Designing a helical minibinder against a Hahella host attachment protein

The starting design was a 65-residue minibinder made of two helices joined by a loop. It lay across its target, a Hahella protein required for attachment to host cells, or possibly one domain of that protein. The structures and outcomes reported here were all computed with a structural model and, though plausible, have not been checked by experiment.

Target sequence: MTTWVLAADTTHARLFSCDTPKGALQELETLTHPINRLMEQKIVSDRNGGMMNGSGNHSYGEADRKKHEEVERFAKRVNERLNEGLNKKQYDKLYILSEPTFLGVLRRQMNSNVRHCVAAEVDKNLTVHPVKDIRGHLPDYL

Starting binder sequence: GPSPREIVRILLRRYRRAERELSQLRRDADRFGAFGTPARERAYERISRRYDRLKDLMFYYADRI

This is the structural model for those sequences.
């Protein structure tokens, strides 16, 4: 019986496994939203015609919408990874600790098979915390 | 003043610095005992807020390039 633990926010998703109910977490990987590459592309992109935003760039709302689209895209990557792991039978139980806004996005996109494995959700951003602090927010028996 | 492109370039450098600082603080905490002190936790929170604000500003100015 293997438990996975996801600690996530809109920029990073840290994935851990635990093979025993009282065991320590082993970090498996970190998914990172590629905002660096996105912004580099915007800096160096050709401004010719297709990039002129005067008419389409009137308000704060457009920047906020584009930011939200990136959050949705990142959440999709995270959900795909969780679904891949489940299909490969790499976990039986899942705990999610996430920044509240990102948790809502993850939940909306999550397929039913992964959702059935979710034992608990903690709506707290612990992504930047040491692994032992993350483990301490979970039940003693996983 | 500076163009939106130049502003995004500046913000991206600051964003990368903040990202490295957060990663180092996390790695140090994991290596040396996995417990945050209140001071380390406050430093994480300050840098995290700056990191999030830099992201917001980058989206704002990138949309104006």
């Amino acid at each position: 019986m293997t438990t996975w633990v996801l600690a996530a926010d809109t920029t990073h998703a840290r994935l851990f496994s635990c093979d025993t109910p009282k065991g320590a977490l082993q970090e498996l990987e970190t998914l990172t939203h590629p905002i660096n590459r996105l912004m580099e592309q915007k800096i160096v992109s050709d401004r010719n015609g297709g990039m002129m935003n005067g008419s389409g760039n009137h308000s704060y709302g457009e920047a906020d919408r584009k930011k939200h689209e990136e959050v949705e895209r990142f959440a999709k990557r995270v959900n795909e990874r969780l679904n891949e792991g489940l299909n490969k039978k790499q976990y039986d139980k899942l705990y999610i600790l996430s920044e509240p806004t990102f948790l809502g996005v993850l939940r909306r996109q999550m397929n039913s098979n992964v959702r059935h494995c979710v034992a608990a959700e903690v709506d707290k951003n612990l992504t930047v915390h040491p692994v032992k602090d993350i483990r301490g927010h979970l039940p003693d028996y996983l | 003043g500076p163009s939106p492109r130049e502003i995004v370039r500046i913000l991206l450098r600051r964003y990368r610095r903040a990202e490295r600082e957060l990663s180092q603080l996390r790695r140090d905490a994991d290596r040396f005992g996995a417990f945050g002190t209140p001071a380390r936790e406050r430093a994480y929170e300050r840098i995290s807020r700056r990191y999030d604000r830099l992201k917001d500003l980058m989206f704002y100015y990138a949309d104006r390039i």

Binder V8 and L12 from the first helix, with M58 and F59 from the second, gathered around target M39. Nearby, binder R16 and D56 formed salt bridges with target E40 and K67, and binder K55 hydrogen bonded to target T10 and T11. Toward the loop, binder A29, D30 and Y44 met the target stretch from V128 to V131. Every substitution below was made in the binder, on the best design so far.

The first trial, G36S, was predicted to be neutral and was not kept. Neither glycine nor serine at this loop position made steady contact with the target, so the added hydroxyl had no partner there.

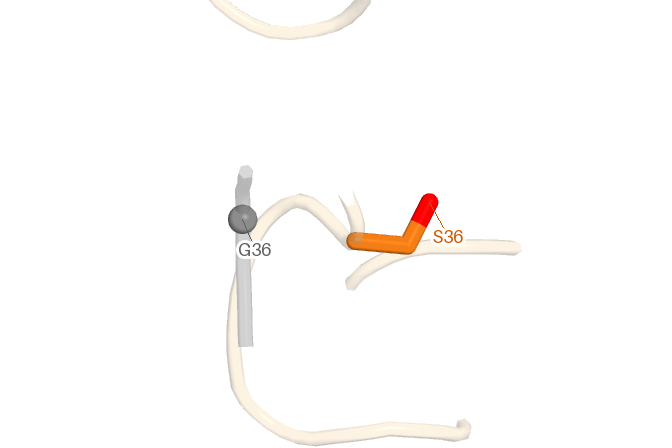
G36S with the old binder laid onto the new pose and no target residue near enough to draw; close-ups show old side chains in gray, new ones in orange and target residues in blue. Here and below, any dashes link polar atoms that lie close in one sampled model; the text follows the consensus of the predictions, so the two can differ.

E19R, in the first helix, came out behind in the prediction and was dropped. The glutamate had hydrogen bonded to target N36, whereas the arginine bonded to and rested against target H12. Binder Y15 and Y51 also lost their packing on target I35 and T11, suggesting that the longer, positive side chain disturbed the surrounding fit.

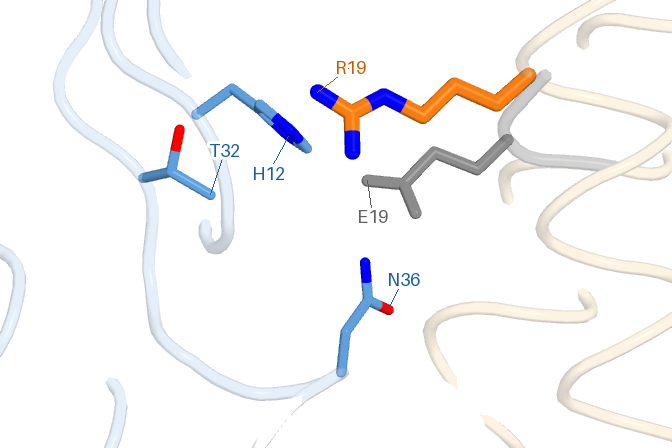
E19R with target H12, T32 and N36.

R26I and R64Y together were predicted to be tolerated, without gain, and were not retained. Isoleucine removed a positive charge near target R14 and packed against target H12, R14 and T127. Tyrosine, replacing an arginine that only grazed the target, lay against target G54 and H58. However, the pose shifted and binder K55 lost its hydrogen bonds, which may have offset the new packing.

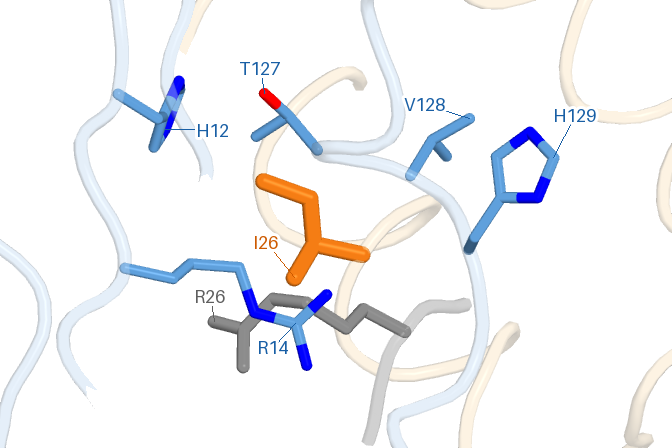
R26I with target H12, R14, T127, V128 and H129.

D30Q made little difference to the prediction, so the aspartate stayed. It had formed a salt bridge with target R14 and a hydrogen bond to the backbone of target V131, while glutamine made no lasting contact. The aspartate had also sat near the negative target E27, so its removal perhaps relieved repulsion as well as costing attraction.

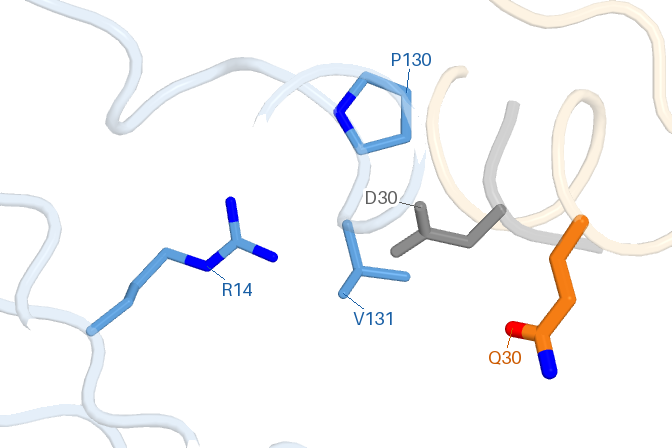
D30Q with target R14, P130 and V131.

The pair Y15F and R26F was computed to be unfavorable and was discarded. In the first helix, Y15 had packed on target I35 and N36, and R26 had been close to target R14. The variant could not be placed reliably on the target, leaving it unclear whether the missing hydroxyl or the new ring was responsible.

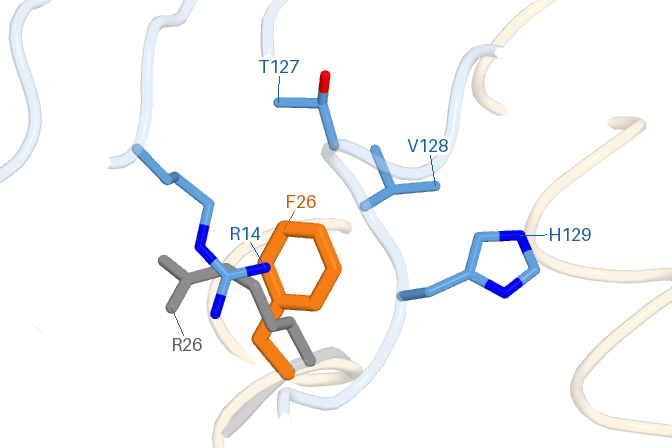
R26F with target R14, T127, V128 and H129, the variant laid onto the earlier design's pose.

With A34T the prediction was essentially unchanged, and alanine remained. Both residues merely brushed target P130 from the loop, so the larger side chain apparently had little to engage.

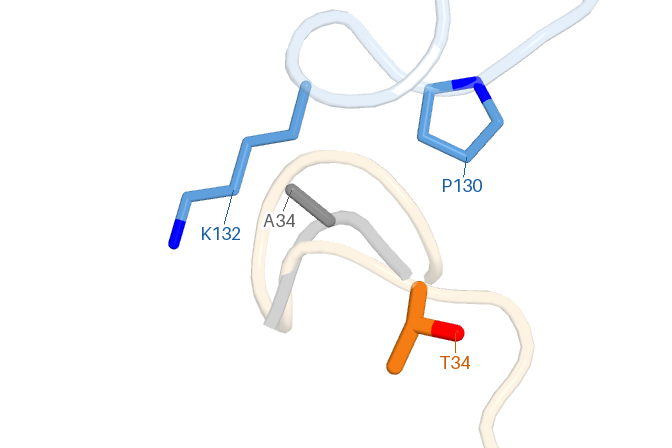
A34T with target P130 and K132.

V8T with A62L came out level in the prediction and was set aside. Threonine, similar in shape to valine, kept the packing on target M39 and I43. Leucine in the second helix exchanged alanine's contact with target K42 for target L38, M39 and K66. The pose moved, though, and binder L12 lost contact with target M39, so packing seems to have been redistributed more than improved.

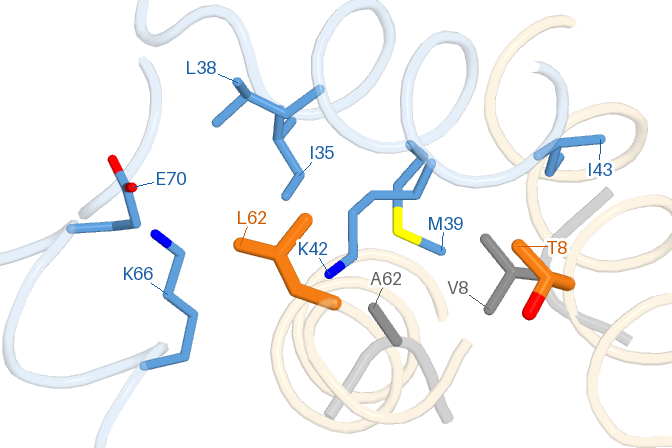
A62L and V8T with target I35, L38, M39, K42, I43, K66 and E70, the old binder laid onto the new pose.

The next trial combined L12P and Y60D, which were predicted to be damaging and were dropped. Binder L12 had rested on target N36 and M39, and binder Y60 on the target's own Y60. No dependable pose emerged. Proline tends to break a helix, and aspartate cannot replace an aromatic surface, so either could have contributed.

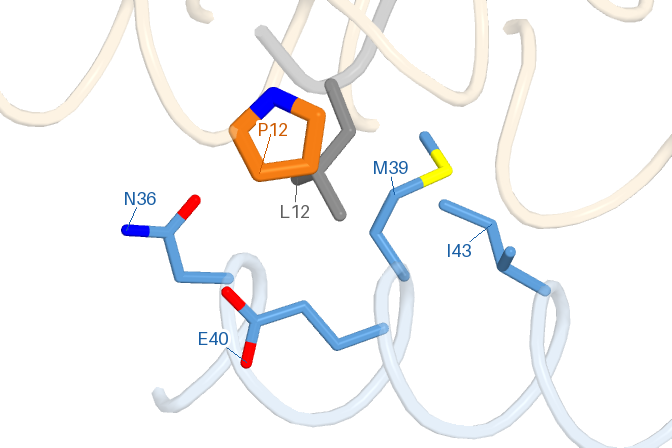
L12P with target N36, M39, E40 and I43.

E41D and F59E came out far behind in the prediction and were also rejected. In the second helix, E41 had no steady partner, but F59 had packed on target L38, M39, K66, K67 and E70. The variant's placement was uncertain. Putting a charge where a ring had covered nonpolar side chains and the hydrocarbon stems of charged ones is the likelier cause, although it was not tested alone.

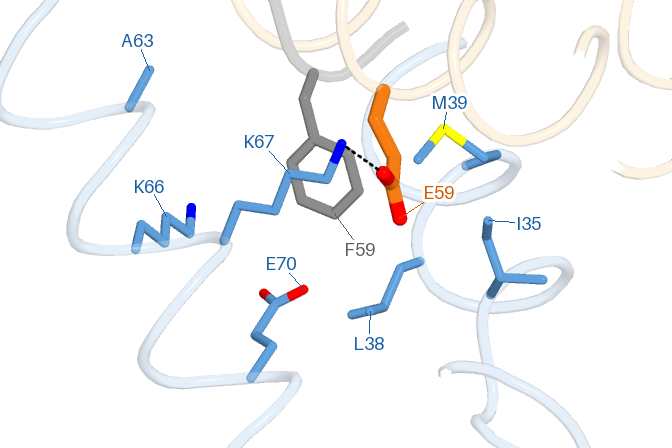
F59E with target I35, L38, M39, A63, K66, K67 and E70.

Y15F with R26P was computed to be strongly unfavorable and was not kept. Again there was no trustworthy pose in which to follow the former contacts with target I35, N36 and R14. The only difference from the earlier Y15F variant was proline in place of phenylalanine at position 26, so the larger loss plausibly reflects disruption of the first helix.

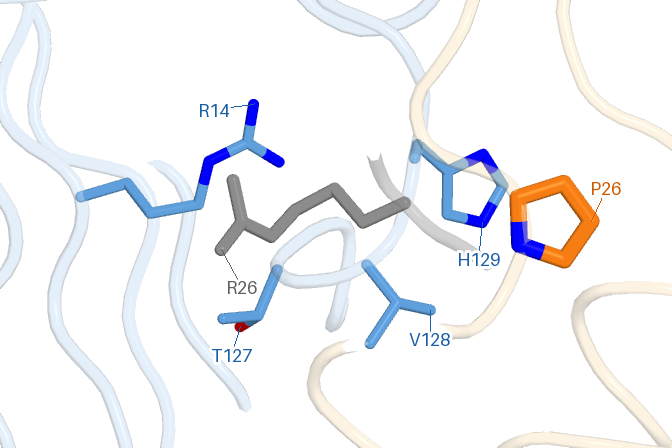
R26P with target R14, T127, V128 and H129.

F35K was predicted to be advantageous and became the best design so far. Neither residue at this loop position held a steady target contact, so direct contacts do not explain the gain. Lysine may suit an exposed loop better than a hydrophobic ring does. Elsewhere, binder L22 and Y44 gained packing on target V128 and H129, while binder E41 came near the like charge of target D133.

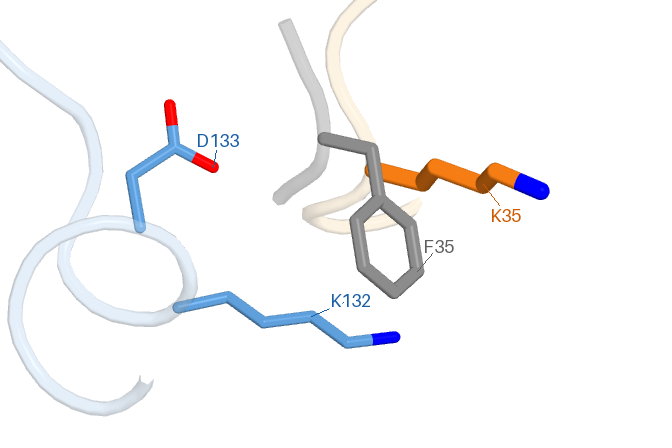
F35K with target K132 and D133.

D30E and E45D, added to that design, came out ahead in the prediction, and both were carried forward. By now D30 had no steady contact, and the longer glutamate just reached target R14 and V131. In the second helix, the shorter aspartate hydrogen bonded to target H129, where E45 had had no partner. Both changes adjusted the reach of a negative charge, but their contributions cannot be separated.

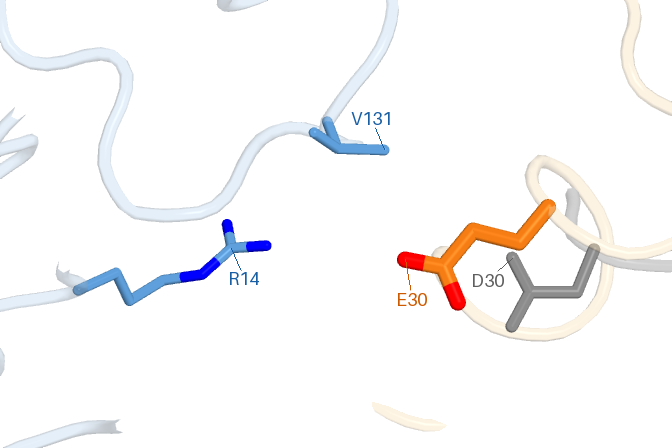
D30E with target R14 and V131.

On its own, D56Q was computed to be unfavorable, and the aspartate was retained. Its salt bridge with target K67 disappeared, and the neutral glutamine found no replacement partner. This suggests that the negative charge matters at this point on the second helix.

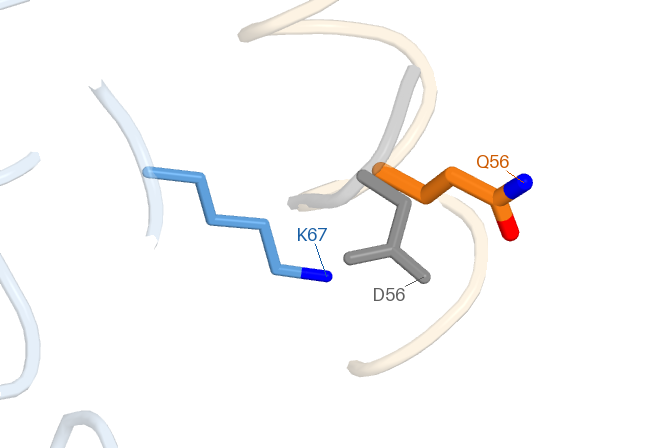
D56Q with target K67.

G36S was then tried again, and this time it was predicted to be advantageous and was kept. The glycine backbone now hydrogen bonded to target D133, and serine, which also offers a hydroxyl, bonded to that aspartate too. The intervening substitutions had apparently brought the loop within reach of a partner it lacked in the first trial.

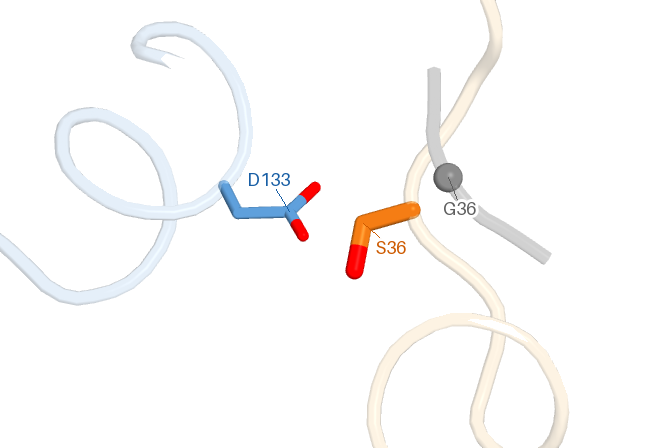
G36S with target D133.

E41S and Y51Q, both in the second helix, were computed to be favorable and joined the best design so far. Serine gave up most of the glutamate's contact with target H129 but removed a negative charge near target D133. Glutamine lost the tyrosine's packing on target V128. Meanwhile binder G33 and S36 gained backbone hydrogen bonds to target K132 and D133, and binder K35 settled against target K132. Reduced repulsion may have let the loop close in, though neither substitution was tested separately.

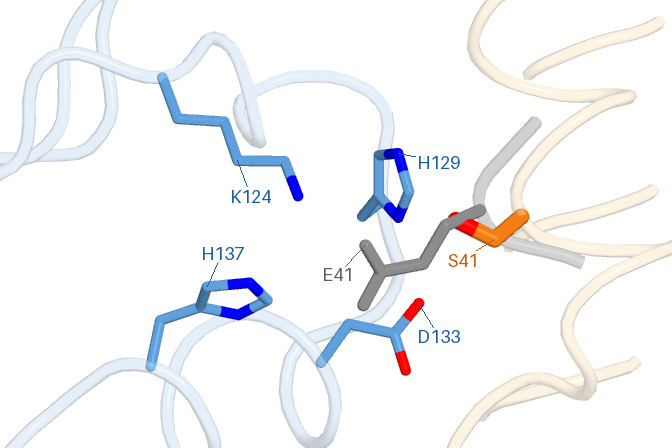
E41S with target K124, H129, D133 and H137.

A29I with K55F fell behind in the prediction and was discarded. Isoleucine packed on target P130, as alanine had. Phenylalanine lay against target T11, I35 and K67 but could not supply the lysine's hydrogen bonds to target T10 and T11. The loop also lost its newly gained contacts with target K132 and D133. Either substitution may have cost more through lost polar contacts than it gained in bulk.

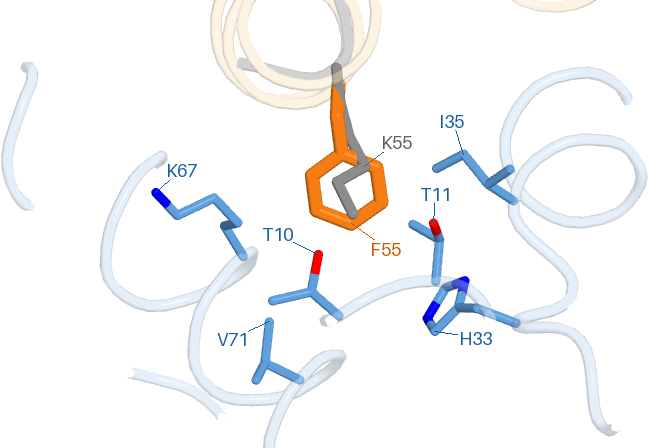
K55F with target T10, T11, H33, I35, K67 and V71.

The best design overall carried D30E, F35K, G36S, E41S, E45D and Y51Q. It came out far ahead of the start in the prediction, with a confidently modelled interface.

Final binder sequence: GPSPREIVRILLRRYRRAERELSQLRRDAERFGAKSTPARSRAYDRISRRQDRLKDLMFYYADRI

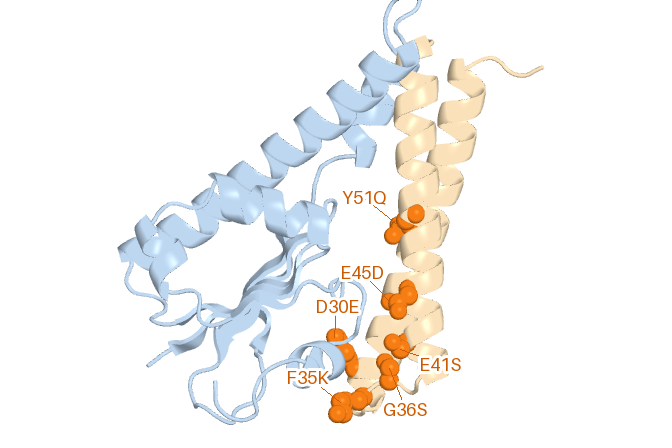
The whole final complex, with the target in pale blue, the binder in pale orange and the side chains that differ from the start as orange spheres.

For this target, the predictions favor a largely nonpolar patch, formed by binder V8, L12, Y15, M58 and F59, over target I35, L38, M39 and I43. Around it they favor matched polar groups: an acid at binder position 56 for target K67, lysine at 55 for target T10 and T11, and glutamate over arginine at 19. In the final model, binder R16 also paired with target E40, E30 with target R14, and D45 with target H129.

At the loop, the predictions favor lysine over phenylalanine at binder position 35 and, once target D133 is within reach, serine at 36, with a small neutral residue at 41 as a likely help. They argue against proline within the first helix and, less directly, against a charge at position 59 or extra hydrophobic bulk that displaces hydrogen bonds.